# A nanobody against a Puppervirus DUF7352 domain-containing protein

The nanobody covered a patch of strands and neighbouring loops on a DUF7352 domain-containing protein from Puppervirus, a surface where leucines and a tyrosine lay among charged side chains. Every structure and outcome here was computed, and none was measured.

Target sequence: MSNVILKYRALIAYDMPILSPGGRIVRWLSAAIQEPELPKLVTLWAEVEEEPQDAPGSAPDVTVLGRFTGAPLLGNEGAHIATVTSGGHTWHLFSPRDPEYHFVDPYRPSDSFRPTGFHKP

Starting nanobody: DVQLVESGGGLVQAGGSLRLSCAASGFTFRNYIMYWGRQAPGKGREWVSGISARGGTTAYASSVKGRFTISRDNAKNTLYLQMNNLKPEDTALYYCVKDLGYSRSDSDDDDDFYYWGQGTQVTVSS

Predicted structure:
Amino acid sequence: MSNVILKYRALIAYDMPILSPGGRIVRWLSAAIQEPELPKLVTLWAEVEEEPQDAPGSAPDVTVLGRFTGAPLLGNEGAHIATVTSGGHTWHLFSPRDPEYHFVDPYRPSDSFRPTGFHKP
Amino acid sequence: DVQLVESGGGLVQAGGSLRLSCAASGFTFRNYIMYWGRQAPGKGREWVSGISARGGTTAYASSVKGRFTISRDNAKNTLYLQMNNLKPEDTALYYCVKDLGYSRSDSDDDDDFYYWGQGTQVTVSS
């Protein structure tokens, strides 16, 4: 059984959710800026164990972490994915230390990190 | 079926403003990065702006930064582009664009990643 390499797009931020990723991210391979007119738009590549064809959307959402040079780390950074430069800025992209980590809006209560990525009213 | 229906285009004098809307259906809108693209007469397609699925992060082409604002309303499945201080060089067919989520393709052709709406015409007179 072999995994596949898939390509993703995200807008660079401290927390970059990748929703409905099509499978379990085994490892991130690299990232690059491919659309220089949108300097925050990054392409990412990952080795993926694809979700079953009869259960599309079953794989949990994941998060990628973006950090600028010179900014303090938050302590939730895991493996480095890539470093990309665009728009006069350098971003360092990481997978989270906890693979279940998801961004939680501070204005919406949550009692755990979940792969939903959505705010409650 | 994925549908993207743009509206709000028209004729406007230089310095004027327009607000474009894109009604989305046939997919879970809140899960996808959305973009605006445009095509001026006789030219290739050009990226204008992008917005993350949650709306917390935006990006703009340098030619429109400070003048255009992308936004989305995930409850209404609607994408917006507020265009201020319009210039004749902004004249184009404006497209709402959906990211496909992921791709197996080794091509960086736009069609491999994106679904484009039919577009709405913006014409800026001098």

Numbering ran sequentially along each chain, without an antibody scheme. Initially, CDR3 supplied the interface. Binder Y102 rested against target L6, Y8, P21 and G22, while binder S103, S105 and S107 hydrogen-bonded to target K7. Binder R104 formed a salt bridge with target E50, and binder F113 and Y114 engaged target R9. Each mutant was built from and compared with the template, the best design so far.

## CDR1 and CDR2

R30K changed a CDR1 arginine that had no lasting contact with the target. The mutant ranked lower and was dropped. It could not be placed reliably on the target, so contacts offered no explanation.

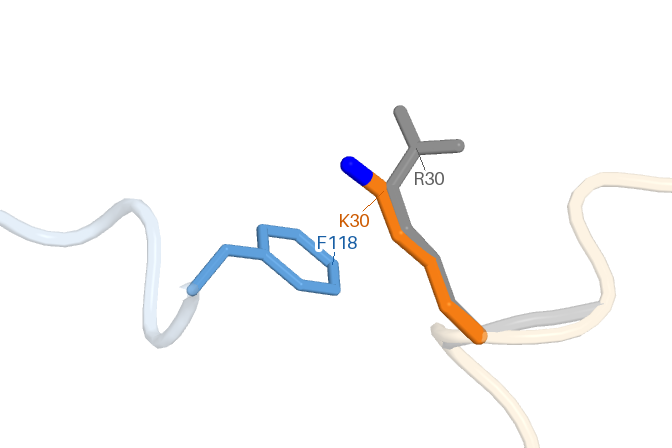
R30K is overlaid on the template's pose near target F118, with the old side chain gray, the new one orange and the target blue. Only one of the repeated predictions is pictured each time, with dashes for its possible hydrogen bonds; a bond that most other predictions lack is treated as absent in the text.

R54T replaced a CDR2 arginine that also lacked a regular partner. The modelled interaction got weaker, and the template stayed. No dependable complex emerged, leaving the cause open.

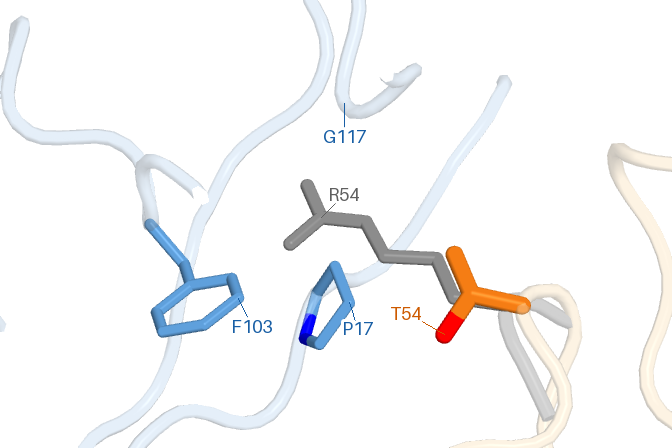
R54T is overlaid on the template's pose beside target P17, F103 and G117.

F29S removed a CDR1 aromatic ring that made no consistent target contact. The ranking hardly moved, and F29 was kept. The binder shifted on the target, but serine found no partner either, suggesting that this side chain contributed little directly.

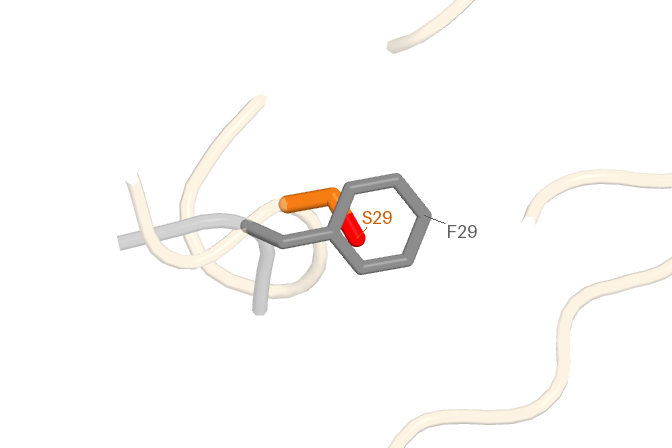
F29S is shown with the old binder overlaid on the new pose and no target residue close enough to draw.

Y35P put proline at the end of CDR1, where tyrosine had no stable target contact at this stage. This mutant ranked below the template. Its placement was uncertain; proline, which lacks a backbone amide hydrogen, may have disturbed the strand supporting the loop.

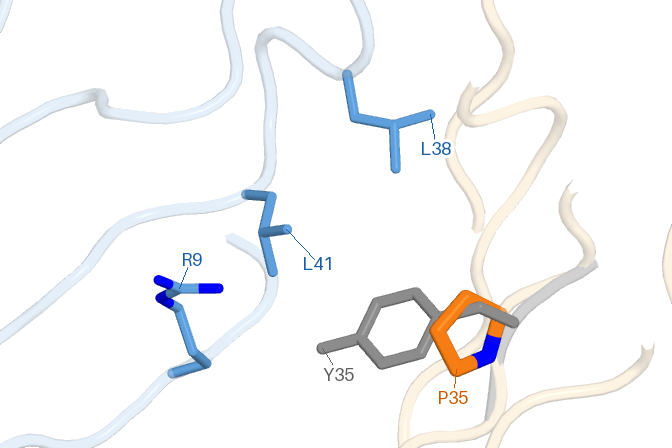
Y35P is overlaid on the template's pose near target R9, L38 and L41.

N31K and D112A came together. In CDR1, N31 grazed target L19 and S20, while D112 in CDR3 had no steady partner. The modelled interaction got stronger, and the double mutant became the template. K31 still only grazed the same residues and A112 stayed free, but the pose shifted, and binder D99 and Y114 gained packing against target R9. Repositioning may explain the gain, though neither mutation could be credited alone.

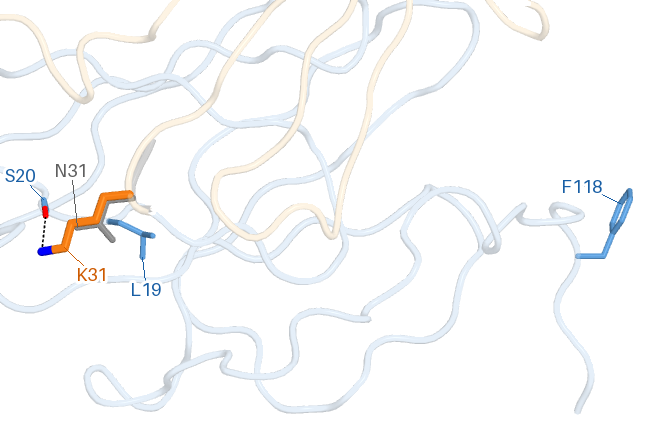
N31K is shown with target L19, S20 and F118.

## The CDR2 flank

A59L enlarged a CDR2 alanine that lay against target K40. The mutant ranked about level and was not adopted. Leucine reached target L11, L38, K40 and L41, and binder S52 settled against target L11. Why this extra, largely hydrophobic contact brought no benefit was unclear.

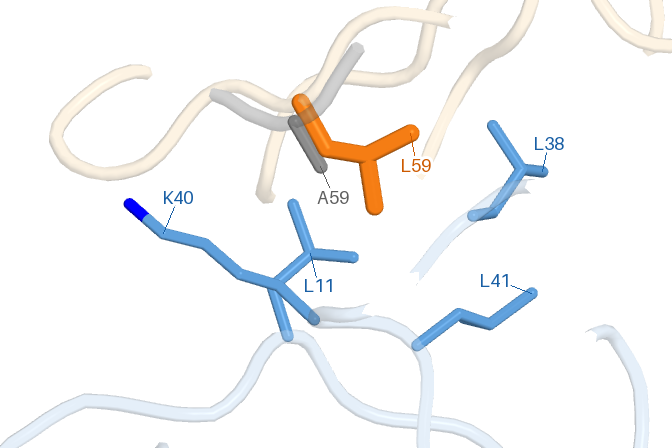
A59L is shown among target L11, L38, K40 and L41.

R54S shortened the CDR2 arginine, which in this template hydrogen-bonded to the backbone of target F103. The modelled interaction became far stronger, and the mutation was carried forward. Serine only brushed target D105 and Y107, while binder W47, A59 and D99 lost packing against target E35, K40 and R9, respectively. These contacts did not explain the gain. A small residue may have fitted more easily, but threonine had ranked lower, so any such benefit presumably depended on the newer template or on serine's unbranched shape.

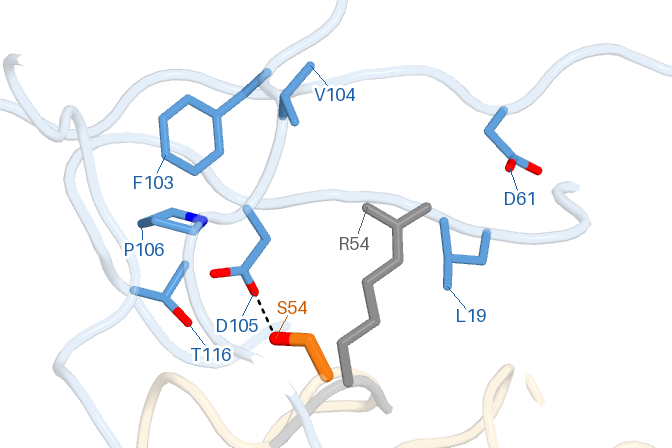
R54S is shown with target residues including L19, D61, F103 and D105.

## Around the target's K7 strand

T58I and S103E altered two hydrogen-bonding residues. T58 in CDR2 made a backbone hydrogen bond to target K40, and S103 in CDR3 paired backbone to backbone with target K7. The mutant ranked far lower and was discarded. It adopted a different pose, in which I58 lacked the K40 bond and just reached the target's F113. Binder E103 kept the backbone pairing and added packing and a salt bridge with K7. The new charge pair apparently could not offset the rearrangement, for which either mutation might have been responsible.

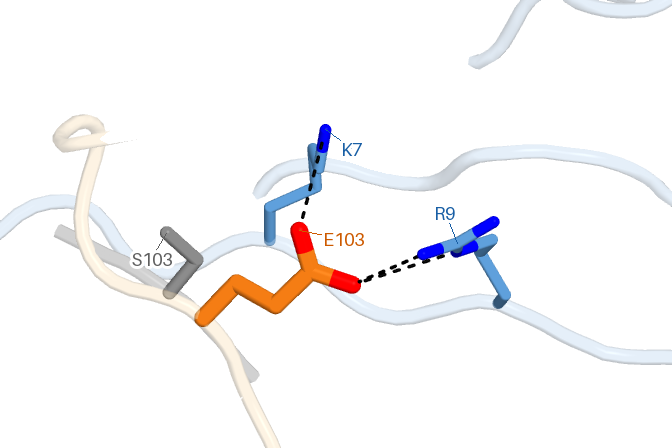
S103E is shown beside target K7 and R9.

I33V trimmed a CDR1 side chain resting on target A10, and the accompanying S105R replaced a CDR3 serine with a backbone hydrogen bond to target K7. A much weaker modelled interaction followed, and neither was kept. No reliable placement was found. Arginine may have been repelled near K7, or valine may have packed less well, but the effects were not separated.

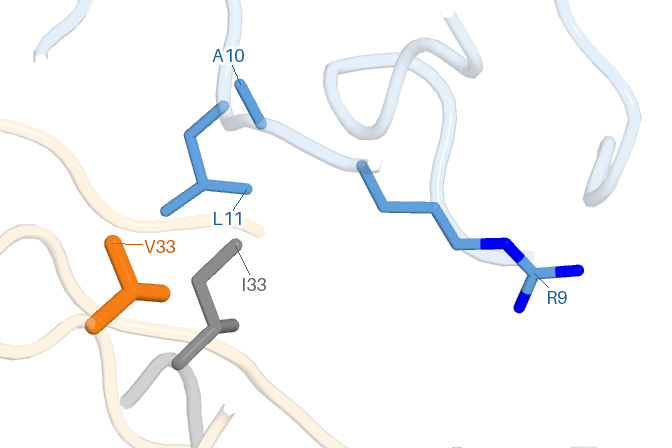
I33V is shown with target R9, A10 and L11.

G50N and G101P replaced two glycines. G50 in CDR2 lightly touched target L11 and L38, and G101 in CDR3 skimmed target K7, Y8 and R9. The pair ranked far below the template, with no well-defined complex. Glycine fits tight spaces and allows unusual backbone angles, so either replacement could have distorted the binding surface.

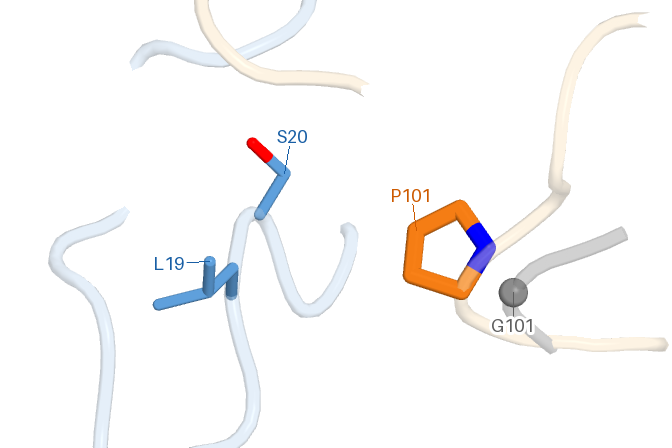
G101P is shown near target L19 and S20.

## Around target L11 and the L19 loop

R30S shortened the CDR1 arginine, by now in slight contact with target L19. This mutant ranked higher and took over as the template. Serine made the same glancing contact, so the interface gave no clear reason. Shedding a long, positive side chain with little to do may have helped in this template.

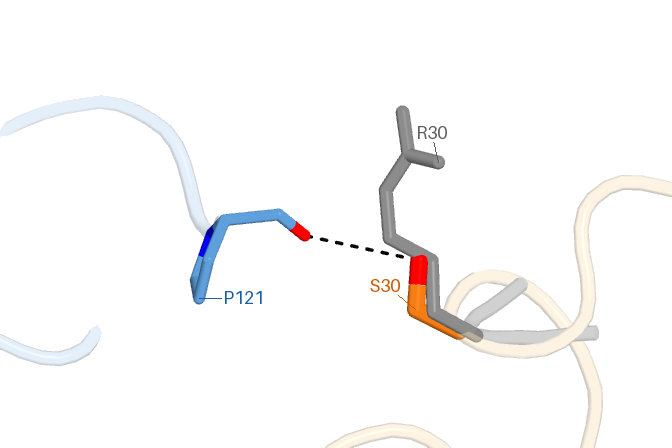
R30S is shown near target P121.

S52L placed leucine where a CDR2 serine had grazed target L11. The modelled interaction weakened sharply, and serine stayed. Leucine pressed against target L11 and P17, but its bulk may have crowded the interface or altered the shape of CDR2.

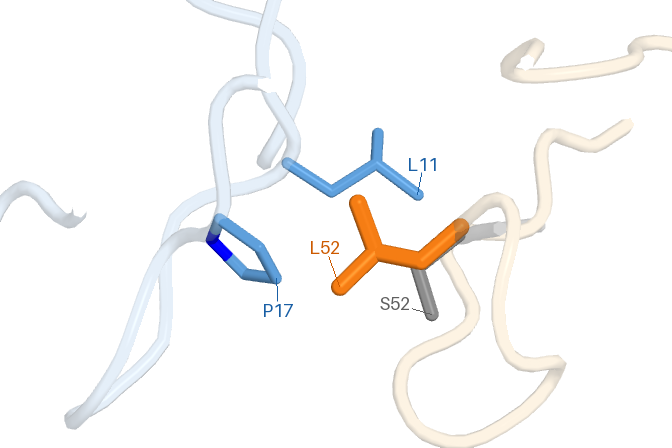
S52L is shown with target L11 and P17.

Y102R and D106A both fell in CDR3, where Y102 lay against target L6, Y8, P21 and G22 and D106 brushed target K7. The ranking was essentially unchanged, and the template stood. Arginine lost the L6 contact, kept the others and hydrogen-bonded to the backbone of target S20, while A106 had no regular partner. Arginine's long chain and flat tip may have substituted for the ring, although the two mutations could also have offset each other.

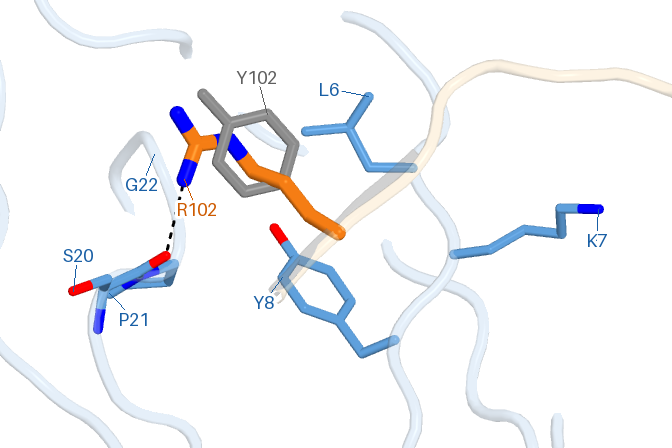
Y102R is shown with target L6, K7, Y8, S20, P21 and G22.

T57F introduced a ring at a CDR2 position that sat against target L11. It ranked lower and was set aside. Phenylalanine kept that contact and reached target A13, while binder I33 gained contact with target R9. The added packing did not account for the loss; the site may simply have suited a smaller, more polar residue.

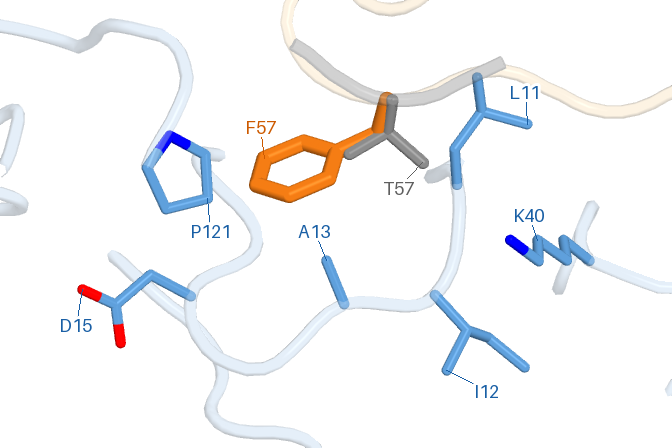
T57F is shown with target residues including L11, I12, A13 and K40.

S30K and I33L were combined in CDR1, where S30 skimmed target L19 and I33 rested on target A10. The modelled interaction held about steady, and neither was retained. K30 still only skimmed L19, whereas L33 spread across target R9, A10 and L11. Both changes may have been neutral, or broader packing may have balanced a cost from lysine.

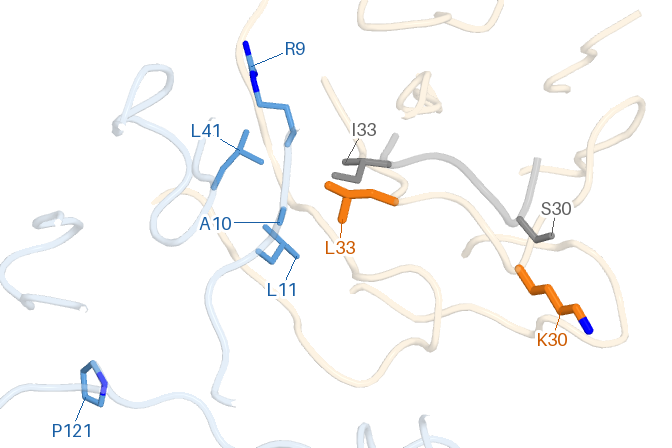
I33L and S30K are shown with target R9, A10, L11, L41 and P121.

S30W exchanged the same serine, with its faint contact to target L19, for tryptophan. The mutant ranked roughly alongside the template, which was kept. The ring lay against target L19, R108 and P109. Binder K31 also gained a hydrogen bond to target S20, and binder S103 gained packing on target K7. There was evidently room for bulk, so size alone was unlikely to explain serine's advantage over arginine.

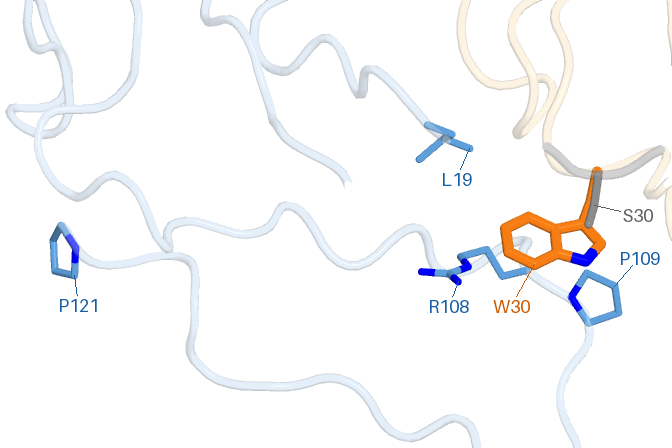
S30W is shown with target L19, R108, P109 and P121.

## The whole interface

The best design carried R30S, N31K, R54S and D112A. It ranked far higher than the starting nanobody, and its interface was predicted with confidence.

Final nanobody: DVQLVESGGGLVQAGGSLRLSCAASGFTFSKYIMYWGRQAPGKGREWVSGISASGGTTAYASSVKGRFTISRDNAKNTLYLQMNNLKPEDTALYYCVKDLGYSRSDSDDDDAFYYWGQGTQVTVSS

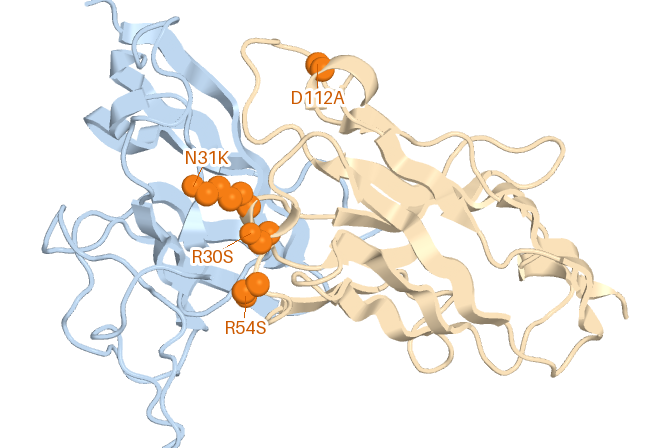
The final complex is shown with the target pale blue, the binder pale orange and the side chains that differ from the start as orange spheres.

The predictions favored a CDR3 lying along the target's K7 strand. Binder S103, S105 and S107 hydrogen-bonded to target K7, the aromatic F113 and Y114 engaged target R9, and the positive R104 paired with target E50. Binder Y102 covered the patch around target Y8 and P21, where arginine was also tolerated alongside D106A.

Elsewhere, binder K31, I33 and T57 met target L19, A10 and L11, respectively. Binder Y35, A59 and framework W47 gathered around target L38, and binder T58 hydrogen-bonded to target K40. Several interface positions were never varied, so their preferred side chains remained untested.

The predictions also favored serine at binder positions 30 and 54, once N31K and D112A were present. They disfavored bulky hydrophobic residues at 52 and 57, proline at 35, and the pairs T58I/S103E, I33V/S105R and G50N/G101P. Enlarging a side chain to touch more of this target was not enough to strengthen the modelled interaction.